# Designing a minibinder against a clan AA aspartic protease

The starting design is a helical minibinder of 65 residues, for which modelling finds no reliable placement on its target, a clan AA aspartic protease. All structures and changes in binding described here come from computation and have not been checked by experiment.

Target sequence: MAVRVKVRLKALKGKKETIEEIALLNTGYESKEPEIVIPKETAEKLGLWPHLPDGTEVGDYEVGGGGKVRVYYIENCLEIQVLTEDTVSNPILVSAVIMEGEKEVLLSDKSISALQIVLEDAGKGIWRFKKEEKLRKSYSL

Starting binder sequence: MEELARRLRRAVERGDEEEIQRVLNEMERSGVDILVAIRLWLAARRGDFDEIERLLEAVLERARQ

Predicted complex (target, then binder):
Amino acid sequence: MAVRVKVRLKALKGKKETIEEIALLNTGYESKEPEIVIPKETAEKLGLWPHLPDGTEVGDYEVGGGGKVRVYYIENCLEIQVLTEDTVSNPILVSAVIMEGEKEVLLSDKSISALQIVLEDAGKGIWRFKKEEKLRKSYSL
Amino acid sequence: MEELARRLRRAVERGDEEEIQRVLNEMERSGVDILVAIRLWLAARRGDFDEIERLLEAVLERARQ
Repeated sequence: MAVRVKVRLKALKGKKETIEEIALLNTGYESKEPEIVIPKETAEKLGLWPHLPDGTEVGDYEVGGGGKVRVYYIENCLEIQVLTEDTVSNPILVSAVIMEGEKEVLLSDKSISALQIVLEDAGKGIWRFKKEEKLRKSYSL
Repeated sequence: MEELARRLRRAVERGDEEEIQRVLNEMERSGVDILVAIRLWLAARRGDFDEIERLLEAVLERARQ
């Protein structure tokens, strides 16, 4: 079972919209600094697409098998918070990777750590905040 | 994976975009997550050697498990 959490995303560039999304804790997603992948549709809601902020890096990555994925990287463009039934985490600053074809918001390992998330039993969808004993379950709709 | 990491470092130093792409595709076939491969590719394009080394360290550590 994968772990998903509800998040608030606040754009710090562009039209500076704030939205709520469901994010997947994508363990093994390595990055230098806290970073998330967002769908193009999510970037539109945030006001980061199609008018990309200055300094956005754009390129095409060739996937094995001959396909290409268009990728946009926007440094330090969002604040992200975890929303639960009884608390809201402190916001952290993240960079965004907009990747065509992606359907979920994906959190890097650095983002998971910065949000103070501990995976207690990822196979059962059980997590907690680092300084709390309360166990929480993966978000389900 | 050690050999792929050495090849990537050399390719980035030389600016060999075709070799960078080949190594990253071989890394994908060896089990590296596509998001990590894309992160390495972005870091390579901007010449961010510190990020390349941190990503490679994590890839190599994971491969040893």

Each variant is built on the best design so far and compared with it. Residues belong to the binder unless assigned to the target.

## I34K and R45I

I34K and R45I, both in helix 3, have a negative predicted effect. They exchange hydrophobic and charged side chains, but neither design docks reliably, so no contact explains the difference.

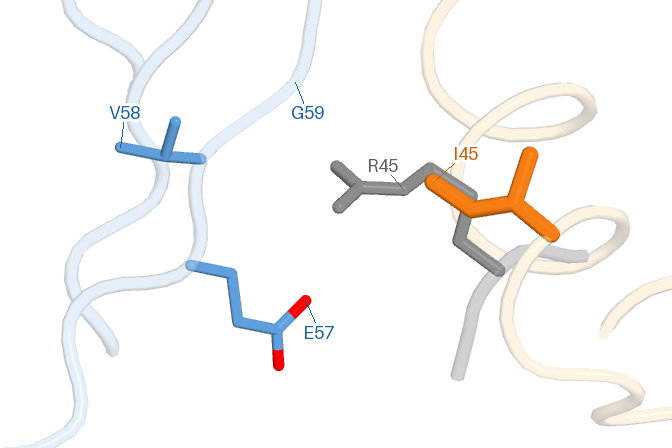
R45I near target E57, V58 and G59, with the old side chain gray, the new one orange and the target's residues blue. Dashes in these pictures mark polar contacts in a single prediction; only those that persist from model to model count as bonds in the text.

## E28D

With E28D in helix 2, computed binding goes down. The acidic side chain is one carbon shorter, but the placement remains uncertain and the cause is unclear.

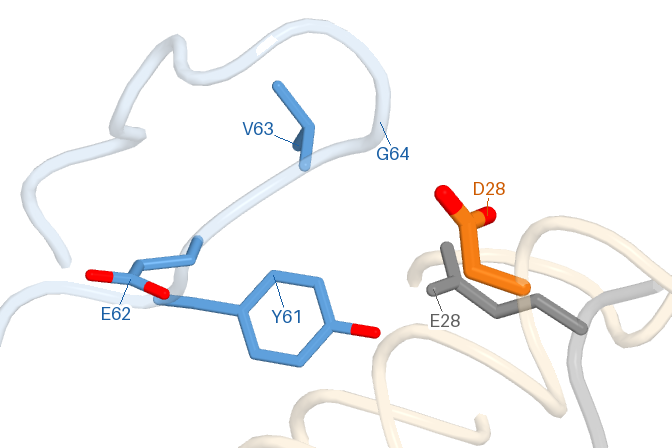
E28D with target Y61, E62, V63 and G64.

## E18R, D33N and V36T

E18R, D33N and V36T together are predicted to stabilize the complex. A defined interface appears. N33, in the loop before helix 3, hydrogen-bonds to target N26 and rests against target G28 and Y29. T36, in helix 3, has a hydroxyl that valine lacks and bonds to the backbone of target G28 and E30.

R18, in helix 2, makes no lasting target contact. The neutral polar groups plausibly anchor the binder to this target loop, although no mutation is tested alone. All three are carried forward.

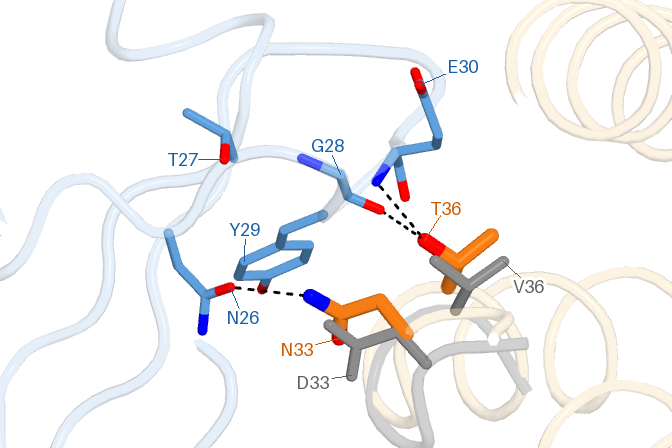
V36T and D33N with the target segment from N26 to E30.

## E51T and A58K

E51T and A58K, in helix 4, leave computed binding about the same. The binder shifts: position 51 moves from target K32 to target E30, while position 58 leaves target E30 and only grazes target G28. New contacts with target Y61, V63 and V69 may offset the loss of N33's hydrogen bond and packing. The pair is not kept.

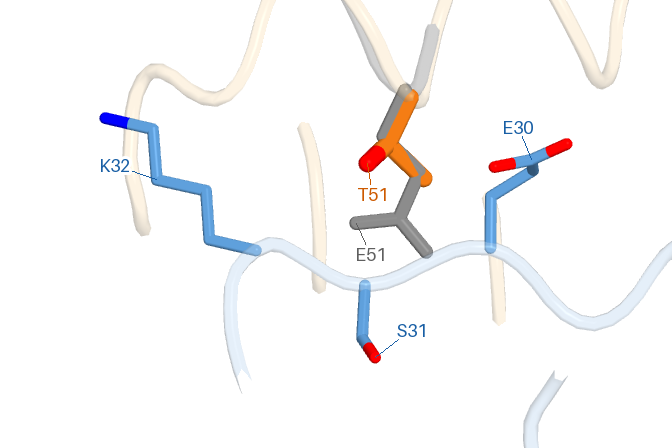
E51T with target E30, S31 and K32, the old binder superimposed on the new pose.

## I38P

I38P is predicted to destabilize the complex greatly. I38 lies against target Y61 and V71, whereas the proline variant has no reliable placement. Proline lacks the backbone NH needed within a helix, so it probably distorts helix 3 as well as removing hydrophobic contact.

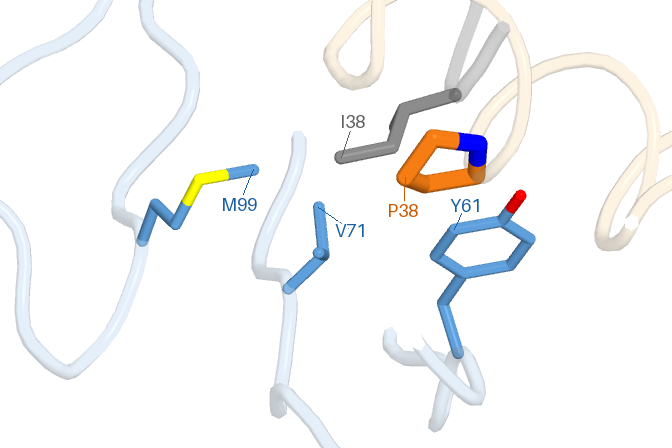
I38P with target Y61, V71 and M99.

## I34Y, I38P and E51T

The variant with I34Y, I38P and E51T is expected to be a much weaker binder. Docking becomes uncertain, where previously I34 and I38 met target Y61 and E51 met target K32. Proline alone has a similar effect, so little can be learned about the other two mutations.

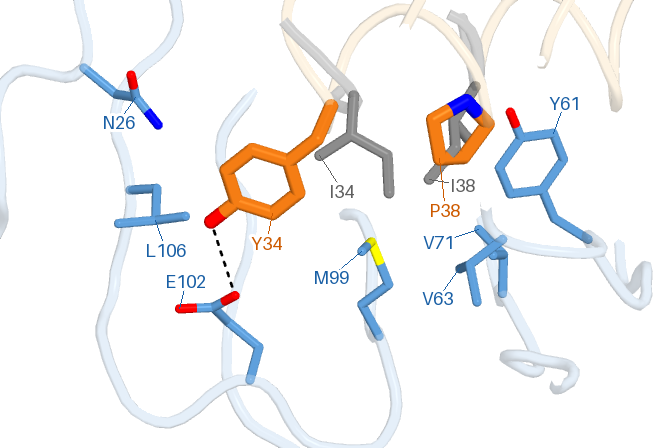
I38P and I34Y with target residues including Y61, V71, M99 and E102.

## L35M

L35M makes the design less likely to bind, by the model. L35, in helix 3, nestles among target Y29, V37, M99 and L106, and with methionine the placement is no longer dependable. Both side chains are hydrophobic, which suggests that this patch also favors leucine's particular shape.

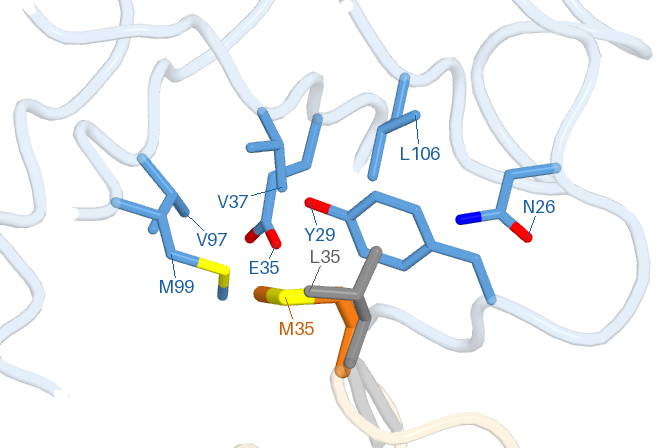
L35M with target residues including Y29, V37, M99 and L106.

## N25Q and L55I

Computed binding goes up with N25Q and L55I. The longer Q25, in helix 2, preserves the hydrogen bond to the backbone of target E62. I55, in helix 4, still touches target S31 but leaves target E30.

Elsewhere, L42, R45 and R54 gain contacts with target Y73, E57 and K32, respectively, while I34 and R62 lose contacts. The benefit may come from this resettling and cannot be assigned to either mutation. Both are retained.

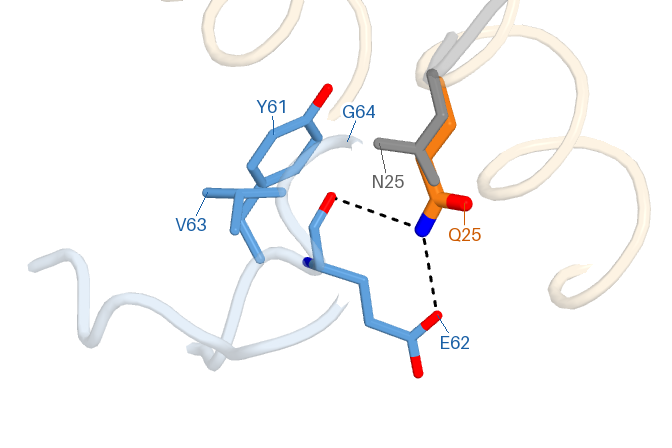
N25Q with target Y61, E62, V63 and G64.

## W41V

The predicted effect of W41V, in helix 3, is positive. Tryptophan spans target G59, D60, Y61 and V71, while valine reaches only target Y61. R45 loses its salt bridge to target E57, but new hydrogen bonds involving backbone atoms link Q21 to target D60, L24 to target Y61 and N33 to target T27. Removing bulk may let helix 2 settle against the target strand. V41 is carried forward.

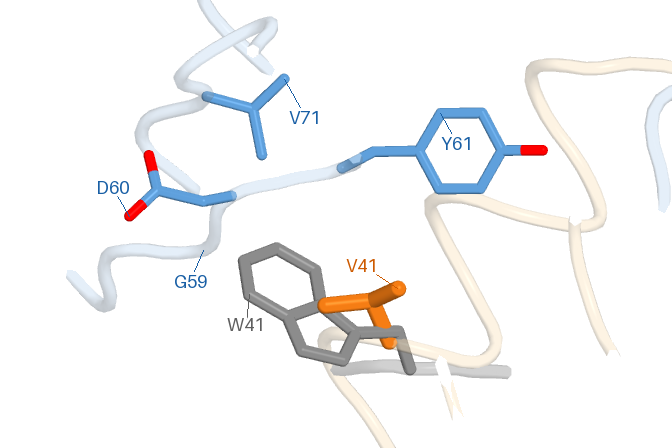
W41V with target G59, D60, Y61 and V71.

## L42K

L42K, in helix 3, is predicted to be roughly neutral. Leucine contacts target V71 and Y73; lysine lies along target Y61 and Y73 and forms a salt bridge with target E57. E28 and R45 gain hydrogen bonds to the target backbone, but Q21, L24 and Q25 lose theirs. These changes seem to cancel, and leucine stays.

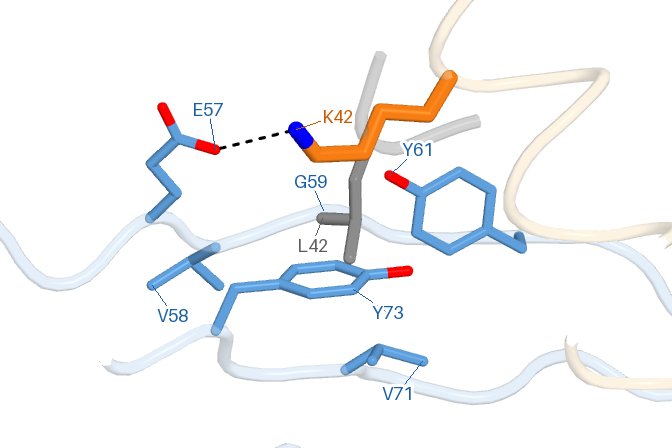
L42K with target residues including E57, Y61, V71 and Y73.

## I34Y and A58K

Combining I34Y with A58K sends computed binding sharply down. I34 touches target Y61, whereas tyrosine turns to target M99 and hydrogen-bonds to target E102. K58 remains against target E30. E28 also loses its packing with target Y61, and D50 its salt bridge to target K32. Since A58K appeared in an earlier neutral variant, tyrosine is the likelier cause, though it is not isolated.

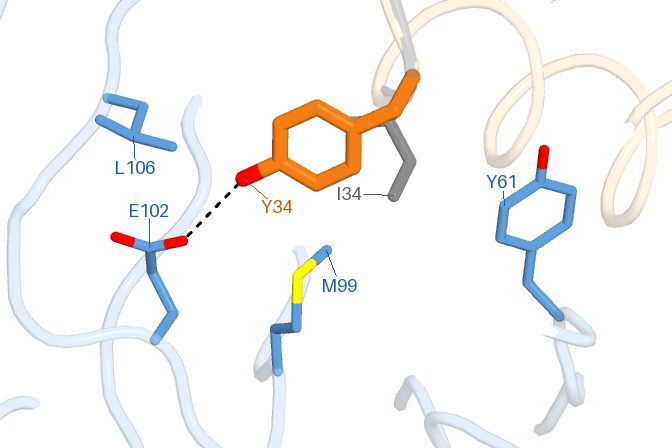
I34Y with target Y61, M99, E102 and L106.

## L42F

L42F is expected to give a far weaker binder. The ring keeps leucine's contacts with target V71 and Y73 and adds target E57, V58 and G59, yet N33 loses its hydrogen bond to the backbone of target T27. Because flexible lysine is tolerated here, the rigid ring may be disturbing how the binder sits. Touching more residues need not mean a better fit.

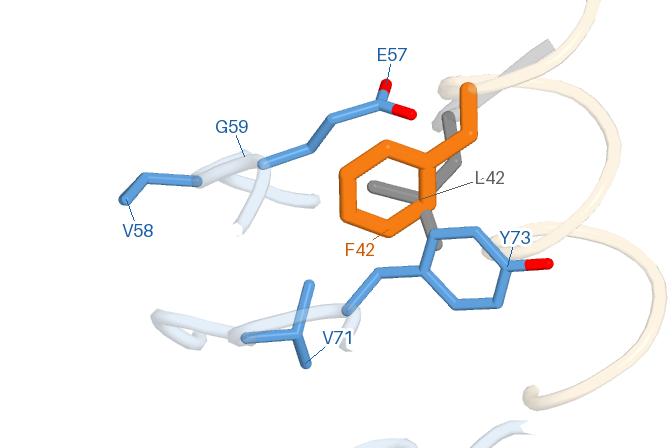
L42F with target E57, V58, G59, V71 and Y73.

## L35R, D48E and A58E

L35R, D48E and A58E have a strongly negative predicted effect, and no reliable placement remains. Arginine brings charge to the hydrophobic patch that L35 occupies, the most plausible problem. However, E58 also places an acid where alanine touches target E30. D48, in a loop, only brushes target K32 before the change.

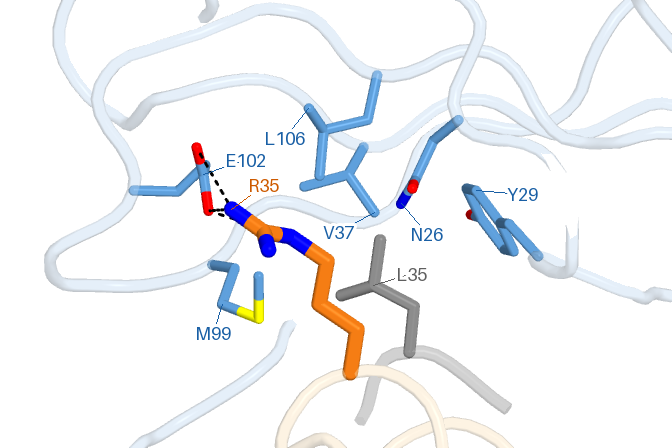
L35R with target residues including Y29, V37, M99 and L106.

## L35Q, I38Y and D50S

With L35Q, I38Y and D50S, the design is much less likely to bind, by the model. Q35 keeps leucine's neighbors but sets a polar amide among them. The larger Y38 adds target V69 to isoleucine's contacts with target Y61, V71 and M99. S50, in helix 4, gives up the salt bridge to target K32. Poorer hydrophobic fit is a likely explanation, but the three effects cannot be separated.

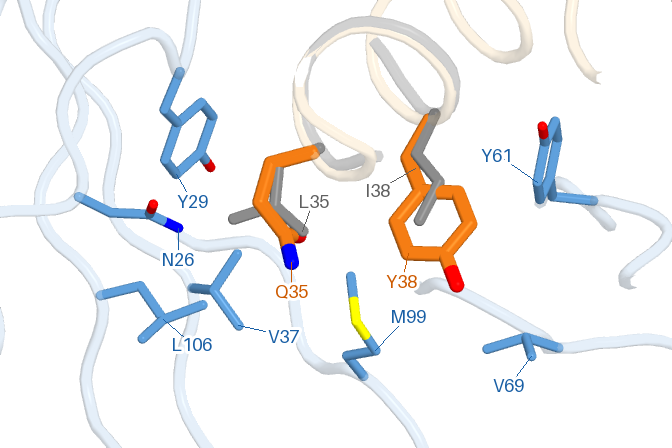
L35Q and I38Y with target residues including Y29, V37, Y61 and M99.

## R54V

R54V, in helix 4, is predicted to stabilize the complex. Arginine holds a positive charge close to target K32, and valine keeps the contact without that charge. Relief of repulsion probably outweighs the accompanying loss of the salt bridge between D50 and target K32. The mutation is kept.

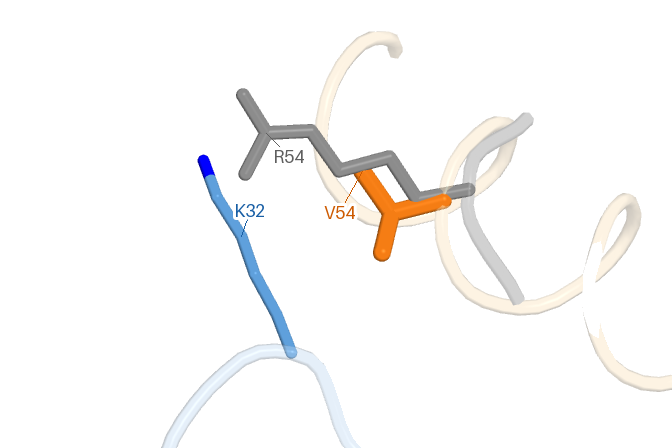
R54V beside target K32.

## I34Y, R46K and A58K

Computed binding falls steeply with I34Y, R46K and A58K. Y34 again abandons target Y61 and bonds to target E102, and E28 again loses its packing with target Y61. R46, in helix 3, forms salt bridges with target E57 and E75, whereas lysine retains only the first. K58 sits near the like charge of target K110. Any of these could contribute.

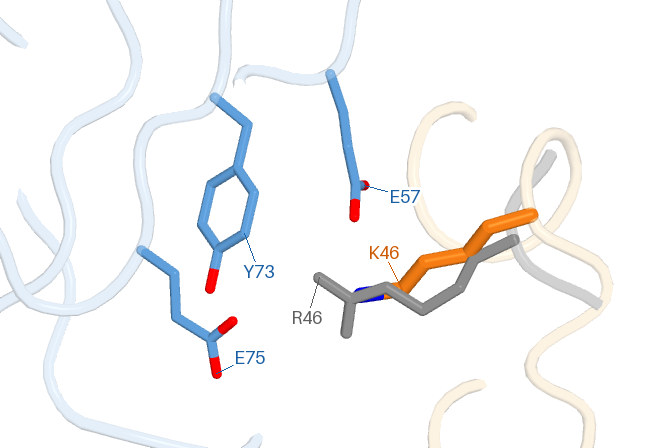
R46K with target E57, Y73 and E75.

## L35V, I38P and A58K

L35V, I38P and A58K are predicted to destabilize the complex severely. The binder no longer finds a settled position. Valine shortens the side chain facing target Y29, V37, M99 and L106, and lysine replaces the alanine beside target E30, but proline could account for the result by itself.

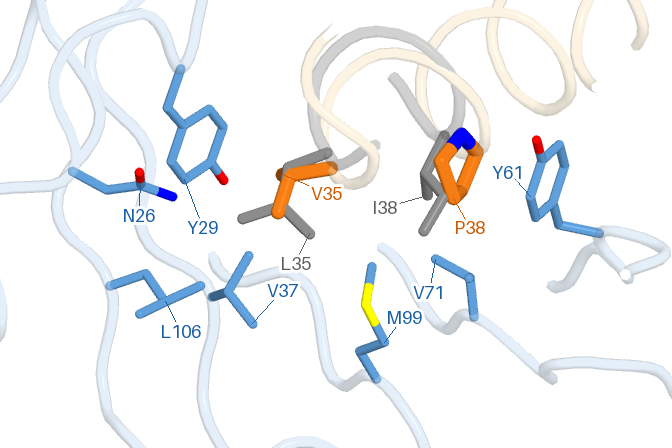
L35V and I38P with target residues including Y29, Y61, V71 and M99.

## I38P in the V54 background

I38P alone again has a large negative predicted effect. Isoleucine contacts target Y61, V71 and M99, and with proline the docking becomes unreliable. The mutations retained since its first test do not compensate for the likely damage to helix 3.

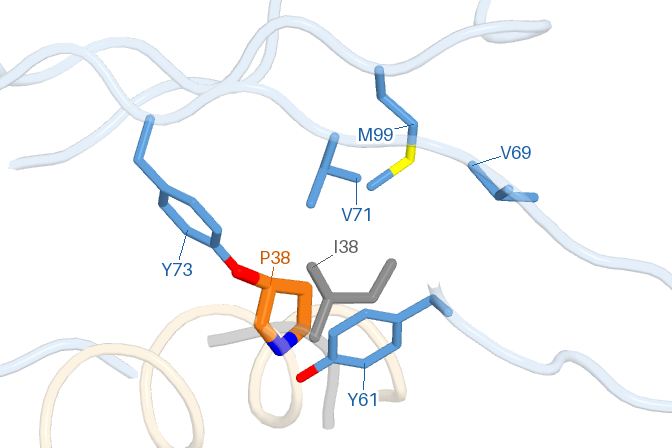
I38P with target Y61, V69, V71, Y73 and M99.

## The final design

The best design overall is the R54V variant, which also carries E18R, N25Q, D33N, V36T, W41V and L55I. It has a confidently modelled interface and is expected to be a much stronger binder than the start.

Final binder sequence: MEELARRLRRAVERGDEREIQRVLQEMERSGVNILTAIRLVLAARRGDFDEIEVILEAVLERARQ

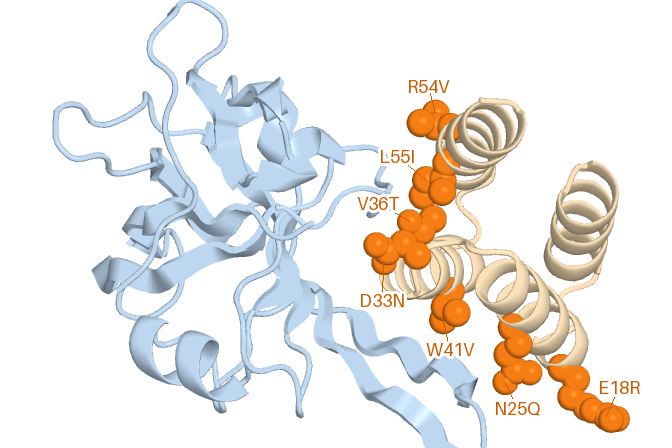
The final complex, with the target pale blue, the binder pale orange and side chains that differ from the start as orange spheres.

## What this target wants from a binder

The predictions favor aliphatic side chains along helix 3. L35 fits among target Y29, V37, M99 and L106, while I38 and L42 cover the surface formed by target Y61, V71, M99 and Y73. I34 and a small residue at 41, such as valine, complete the packing around target Y61.

Around this core, the favored design uses neutral polar groups to engage the target backbone: N33 and T36 at the loop from target N26 to E30, and Q21 and Q25 at target D60 and E62. E28 hydrogen-bonds to target Y61. R39 pairs with target E35 and R46 with target E57 and E75, while uncharged V54 suits target K32.

The predictions argue against proline at 38, tryptophan at 41, phenylalanine at 42 and arginine at 54. Every variant replacing L35 also lowers computed binding, although only methionine is tested alone. Tyrosine at 34 or 38 looks unfavorable too, on evidence that comes only from combined mutations.